Side-chain replacements in a minibinder against a CinA C-terminal domain

The surface covered by the binder was an exposed strand of the target, together with the loops at its ends and the face of a neighbouring helix. The target was a CinA C-terminal domain-containing protein from Chloroflexineae, possibly just one domain of it, and the binder was a 63-residue minibinder. All structures and outcomes here came from computation, not from experiment.

Target sequence: MIPSDLAERITAIHAAPHRLVLAFAGAGSVGLAWLHAIAGSSRTVLEAIDAYSTRSRLSLTGDLNAPAVSAETAQAMAAWAYRRAQALCDGEWPLLGVGLTAAIITDRERRGADHAFLAISSATGIETGHLTLNRAGQHRLDQEIQISRWLIDEIARACGIPS

Starting binder sequence: MDLEDYKGQNLELVEEVESKDKDGNKKTRKVYYLYNEDGKIILVIEEYRDKDGIILRFKPIPQ

This is the structural model for those sequences.
């Protein structure tokens, strides 16, 4: 079930003129499912790719010499997504390239923070964000949901939709 | 009202976002949970900080 506040925001995203490509890794799959669950997604979402494996991610970013979960990687994914949107979209629509990479709870012990980096590339520049999750006792799904809500909120803001 | 009003209480920072816009302006958003003695969340506080100052907002308790 989609929270009603998110459903309203996604309806507004679909009504905006923006077209986007989304590249994500490590988290964000629930956000994509939410976008698709609300009618109108075919106008907004030109393409989405779960660049989860190392080879998949590198096919988007090239040899970046940066950690898989980093501001640099998210920005490279967003840049790829923006160029992809330009290639896929005819006409003069406002385009967004969205890049998201995350490290969250796994079935294996992992060193480092539970966090995500997001970048949104557009004709006017690039905006970035870094989300850190600090709450003890969370499950993986909790973190996926928190990151996916952030993803939707940032897409909405990039579309000019008030919070 | 500001966060100093809750100093010394069981306040946990649970989420933090640092953002930078295309002009390089930085913003932060922090989410805190306030717990009672039984470990239940009784308040959710969001702190927004940018170049113009700090704003606190109170949010519904998570289900």
């Amino acid at each position: 079930m989609i929270p009603s506040d998110l459903a309203e925001r996604i309806t507004a995203i679909h009504a905006a003129p923006h077209r986007l490509v989304l590249a994500f890794a490590g988290a964000g799959s629930v956000g994509l499912a939410w976008l698709h669950a609300i009618a109108g997604s075919s106008r907004t979402v030109l393409e989405a790719i779960d660049a989860y494996s190392t080879r998949s991610r590198l096919s988007l970013t090239g040899d970046l010499n940066a950690p898989a979960v980093s501001a640099e990687t998210a920005q490279a994914m967003a840049a790829w997504a923006y160029r992809r949107a330009q290639a896929l979209c005819d006409g003069e629509w406002p385009l967004l390239g969205v890049g998201l990479t995350a490290a969250i709870i796994t079935d294996r012990e992992r060193r480092g923070a539970d966090h995500a980096f997001l970048a949104i590339s557009s004709a006017t520049g690039i905006e970035t964000g870094h989300l850190t999750l600090n709450r003890a006792g969370q499950h993986r799904l909790d973190q996926e949901i928190q990151i996916s809500r952030w993803l939707i909120d940032e897409i909405a803001r990039a579309c000019g939709i008030p919070s | 009202m500001d966060l100093e009003d809750y100093k010394g209480q069981n306040l946990e920072l649970v989420e933090e976002v640092e953002s930078k816009d295309k002009d390089g302006n930085k913003k932060t958003r922090k989410v805190y949970y306030l717990y009672n003695e039984d470990g239940k969340i009784i308040l959710v506080i969001e702190e927004y900080r940018d170049k113009d100052g700090i704003i606190l907002r109170f949010k519904p308790i998570p289900q």

In the starting model, the binder's first strand ran alongside the target's. Binder residues V14, E16, E18 and K20 made backbone hydrogen bonds with target N134, T132, H130 and T128, respectively, and V14 also with R135. Between them, binder E15 lay against target L131 and hydrogen-bonded to Q146, while V17 rested on L131 and W150. At the ends, binder K22 touched target T124 and G125, and binder V14 and Y33 leaned on target R135. Each candidate was made from the best design so far and compared with it, and all replacements were in the binder.

The first candidate, E to I at position 15 with S to I at position 19, was predicted to bind far more weakly than the starting design. The binder shifted, and neither isoleucine found a lasting contact. The hydrogen bond to target Q146 disappeared, as did the packing on R135. S19 had only grazed target T128 and G129, so a branched side chain may have been awkward there, but the two replacements could not be separated.

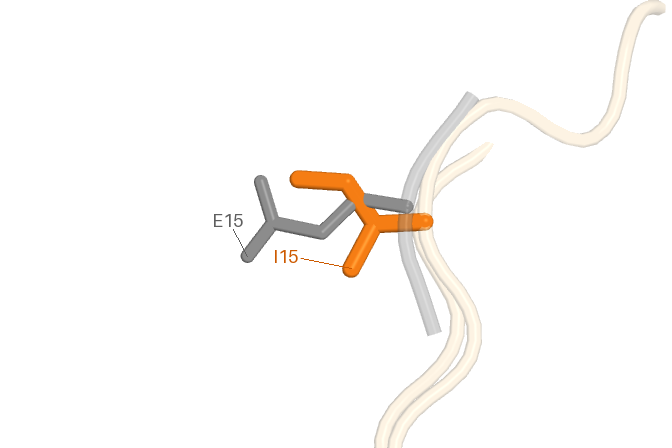
E to I at position 15, with the old binder laid onto the new pose and the old side chain gray, the new one orange and target residues blue, although none lies close enough to be drawn here. Only one of the repeated predictions is pictured each time, with dashes for its possible hydrogen bonds; the text goes by what most predictions agree on, which may be fewer bonds.

Our model estimated that K to E at position 20 with K to R at position 22 greatly diminished binding. Both positions lost hold of the target as the binder moved, and the more distant contacts with target Q146 and R135 went too. Reversing the charge at position 20, near the target's acidic E127, was one plausible cause.

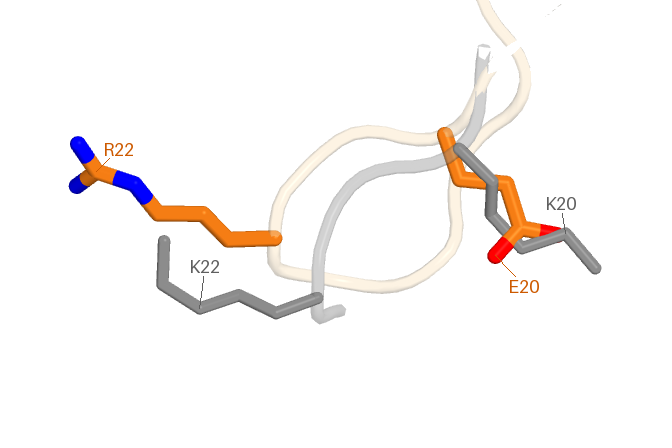
K to R at position 22 and K to E at position 20, with the old binder laid onto the new pose and no target residue near enough to draw.

Changing K to S at position 20 and K to L at position 22 hurt predicted binding. The binder took up a different pose, without the backbone bond to target T128 or the packing on T124 and G125. This end of the interface may have preferred long, polar side chains. The starting design remained the best so far.

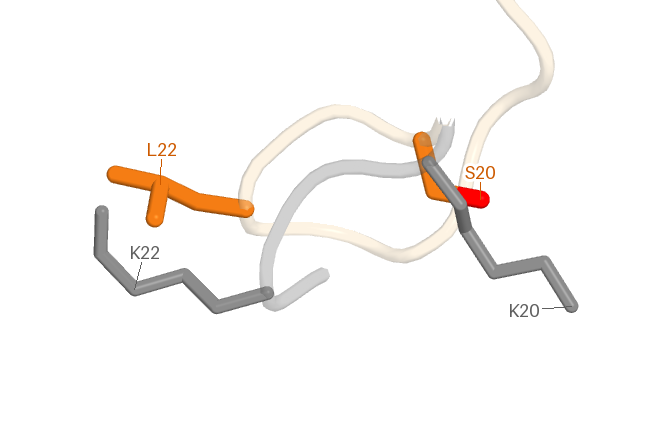
K to L at position 22 and K to S at position 20, with the old binder laid onto the new pose and no target residue near enough to draw.

For E to T at position 18 with Y to D at position 35, computed binding was much lower. T18 kept the backbone bond to target H130. Y35, on the second strand, had brushed target R135, whereas D35 made no lasting contact, and binder V14 and Y33 also came away from R135. New contacts formed with target L133 and N134, so the contacts did not readily explain so large a drop.

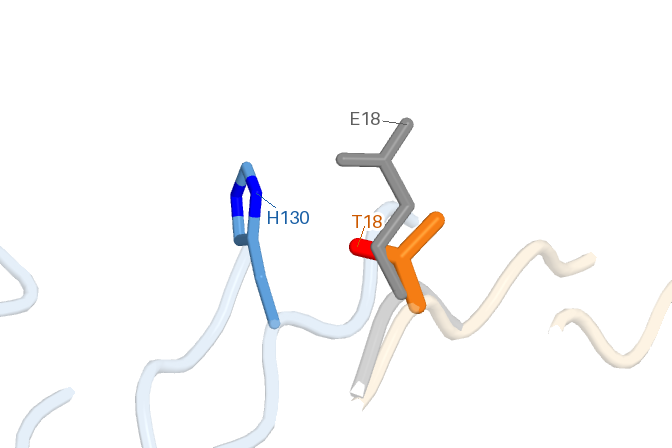
E to T at position 18, shown with target H130.

With E to Q at position 12 and E to I at position 15, predicted binding improved. Q12 gave up the faint contacts of E12 around target N134 to A136, while I15 now nestled against L131, L133 and Q146. A hydrophobic side chain probably suited those leucines better than a charged one. Binder Y33 took over hydrogen bonding to Q146 and binder L13 gained a backbone bond to N134, although the packing on R135 was lost. Neither replacement was isolated, but I15 was evidently acceptable, which cast suspicion on I19 in the first candidate. Both replacements were carried forward.

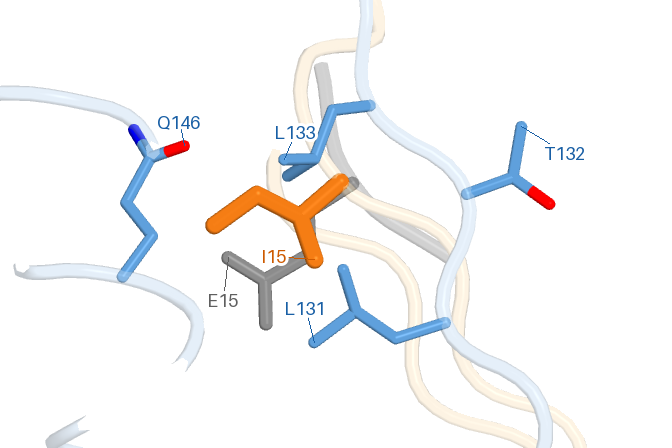
E to I at position 15, shown with target L131, T132, L133 and Q146.

The next candidate, K to R at position 27, was predicted to bind more strongly than the best design so far. On the second strand, the lysine had made no lasting contact. The arginine formed a salt bridge with E154 on the target helix and lay against R157. Its longer reach and flat guanidinium group, which can stack on another arginine, apparently outweighed the nearby like charge. R27 was kept.

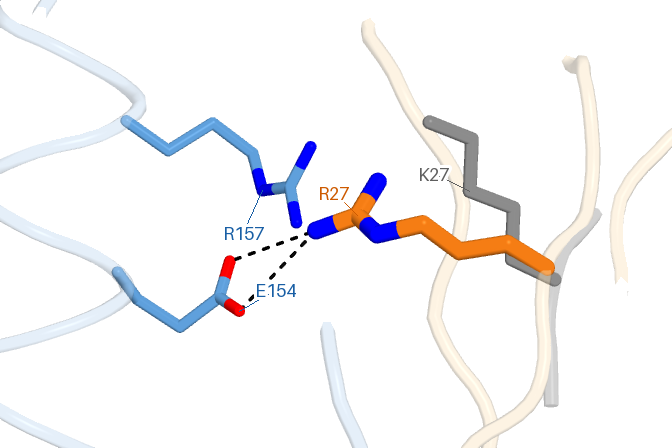
K to R at position 27, shown with target E154 and R157.

Our model estimated that V to M at position 14 with E to I at position 16 boosted binding. The backbone bonds to target N134 and T132 persisted, and the long, flexible methionine added packing against N134 and Q138. I16 gained no contact, though β-branched residues favor strands and it may have steadied this one. The credit could not be divided, and both joined the best design so far.

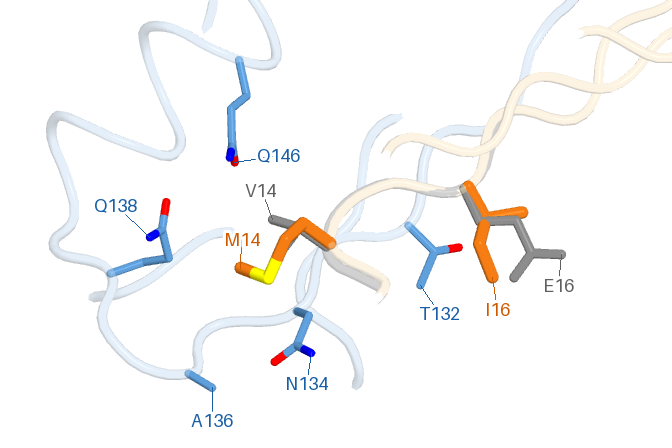
V to M at position 14 and E to I at position 16, shown with target T132, N134, A136, Q138 and Q146.

Changing M to L at position 14 and S to K at position 19 badly hurt predicted binding. The shorter leucine still touched target N134 but no longer reached Q138. K19 formed a salt bridge with target E154, close to the positive R157, yet binder K20 lost its backbone bond to T128 and K22 left T124 and G125. A large side chain at position 19 may have pried this end of the strand away, at a cost that the salt bridge could not repay.

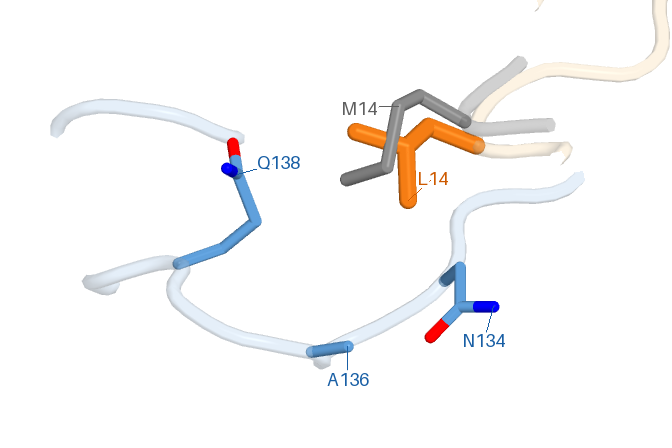
M to L at position 14, shown with target N134, A136 and Q138.

For M to Y at position 14 with K to L at position 22, computed binding was lower. The tyrosine kept methionine's contacts, and it also touched target A136 and hydrogen-bonded to its backbone. L22 lay on target G125, I126 and E127 and left T124. Meanwhile, binder Y33 lost its hydrogen bond to Q146. That loss, or a leucine beside an acidic residue, may have outweighed the added contacts.

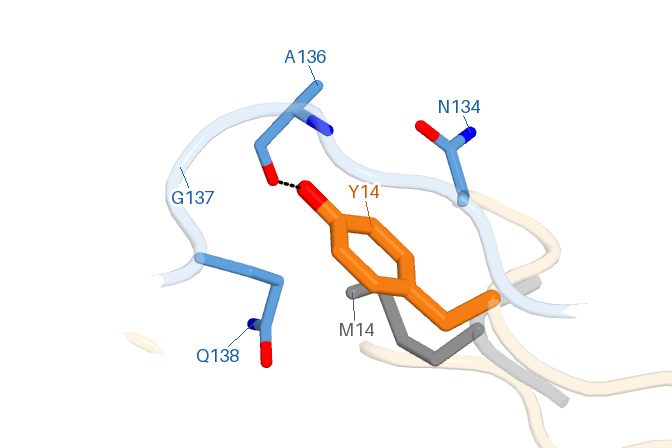
M to Y at position 14, shown with target N134, A136, G137 and Q138.

With I to V at position 16, predicted binding was essentially unaffected. The bond to target T132 ran through the backbone, and valine, also β-branched, preserved it. I16 stayed in the design.

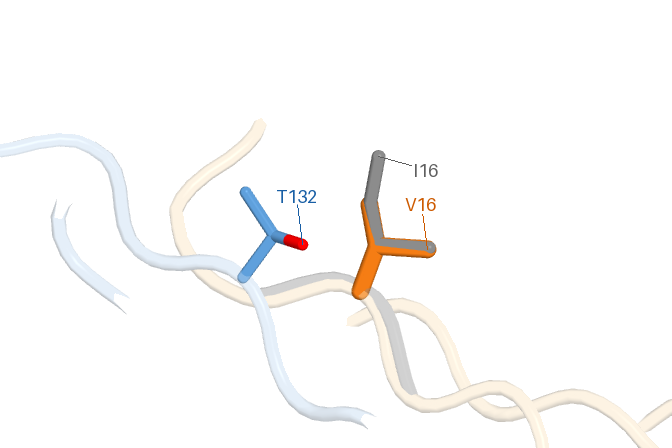
I to V at position 16, shown with target T132.

A candidate with K to R at position 20 and R to Q at position 29 was predicted to bind about as strongly as the best design so far. R20 retained both the positive charge and the backbone bond to target T128. Q29 dropped a glancing contact with target W150, which seemed to have contributed little. Neither replacement was adopted.

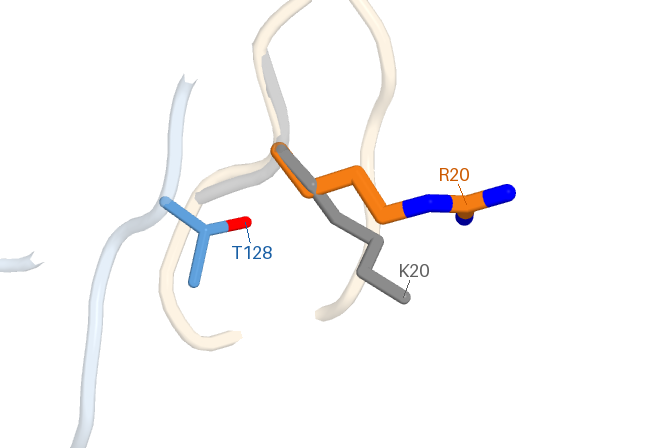
K to R at position 20, shown with target T128.

Our model estimated that I to R at position 15 with E to D at position 18 diminished binding. R15 still lay on target L131, L133 and Q146 and hydrogen-bonded to Q146, but binder Y33 lost its own bond to that residue. D18 kept the backbone bond to target H130. A charge against the leucines was probably unwelcome, and aspartate is a poor strand former, so either could have been responsible.

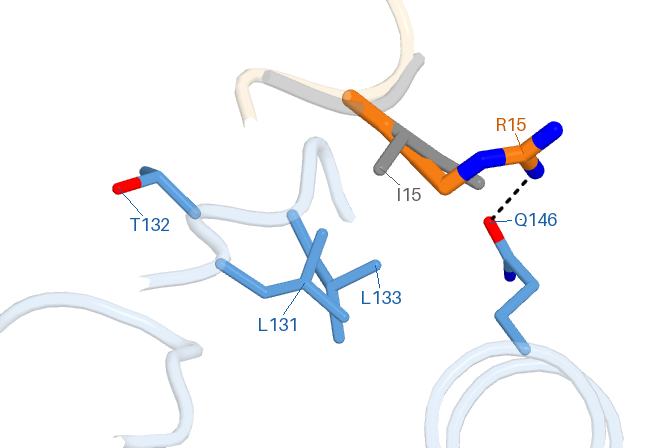
I to R at position 15, shown with target L131, T132, L133 and Q146.

Changing K to R at position 22 and R to Q at position 27 was roughly neutral for predicted binding. R22 stayed on target T124 and G125 and added a salt bridge with E127, while Q27 lost the contacts with E154 and R157. The gain may have offset the loss, and the pair was not kept. This tolerance of R22 also pointed to E20 as the likelier problem in the second candidate.

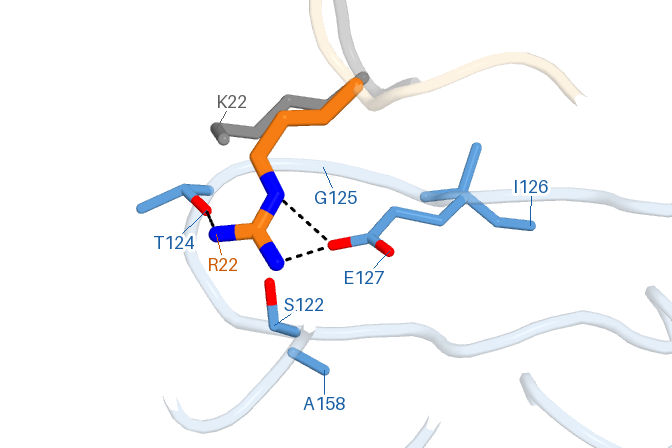
K to R at position 22, shown with target S122, T124, G125, I126, E127 and A158.

For V to L at position 17, computed binding was lower. Leucine touched the same target residues as valine, L131 and W150, so the contacts alone did not explain the result. The space probably fitted a compact, β-branched side chain better.

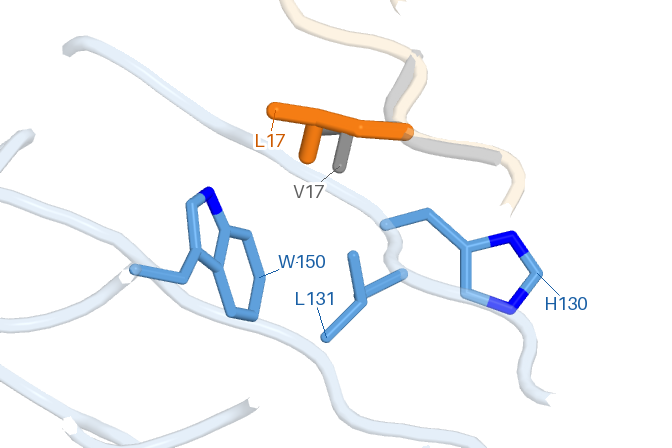
V to L at position 17, shown with target H130, L131 and W150.

With R to L at position 57, predicted binding barely changed. The arginine, on the fourth strand, had only skimmed the target's terminal S163, and leucine made no lasting contact. The position appeared peripheral, and R57 remained.

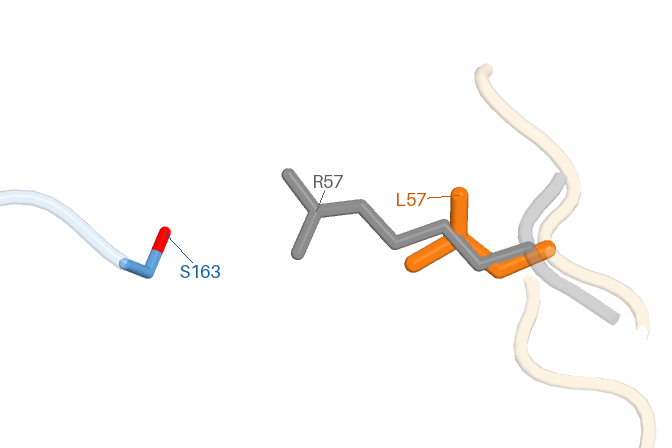
R to L at position 57, shown with target S163.

A candidate with K to H at position 20 was predicted to bind about as strongly as the best design so far. Histidine maintained the backbone bond to target T128, suggesting that a full positive charge was not required there. It was not adopted.

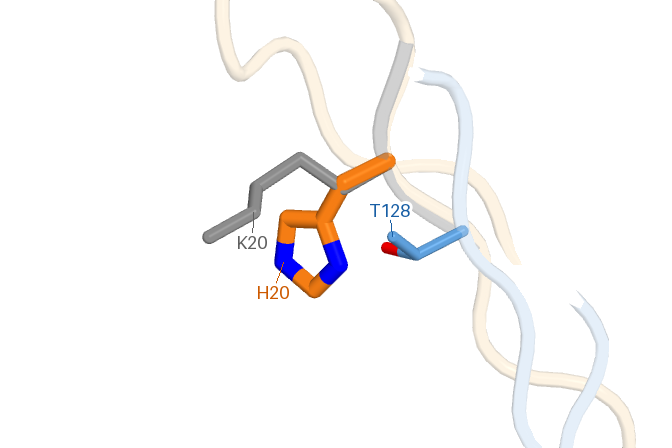
K to H at position 20, shown with target T128.

The best design overall therefore carried E to Q at position 12, V to M at position 14, E to I at positions 15 and 16, and K to R at position 27. It was predicted to bind far better than the starting design, with a confidently modelled interface.

Final binder sequence: MDLEDYKGQNLQLMIIVESKDKDGNKRTRKVYYLYNEDGKIILVIEEYRDKDGIILRFKPIPQ

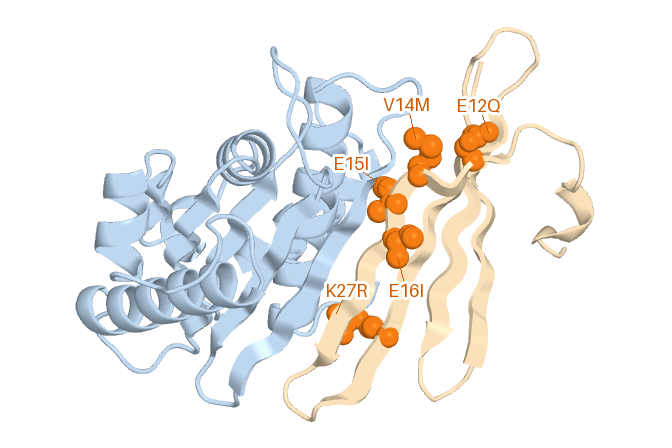
The whole final complex, with the target pale blue, the binder pale orange and the side chains that differ from the start as orange spheres.

For this target, the predictions favored a binder strand paired without interruption along target T128 to N134, through the backbones of binder positions 14, 16, 18 and 20. The best side chains seen against the target's hydrophobic patch were branched and nonpolar: isoleucine at position 15 on L131 and L133, and valine at position 17 on L131 and W150. Around that core, the favored design had methionine at position 14 reaching target Q138, Y33 bonded to Q146, and arginine at position 27 meeting E154 and R157. Position 16 accepted isoleucine or valine, position 20 lysine, arginine or histidine, and position 22 lysine or apparently arginine.

The predictions disfavored leucine at position 17. Less certainly, since these were only tried in pairs, they argued against enlarging S19, a charge at position 15, leucine or tyrosine at 14, shortening E18, glutamate or serine at 20, leucine at 22 and aspartate at 35. Added contacts did not improve predicted binding when the strand pairing or the bond from Y33 was lost along the way.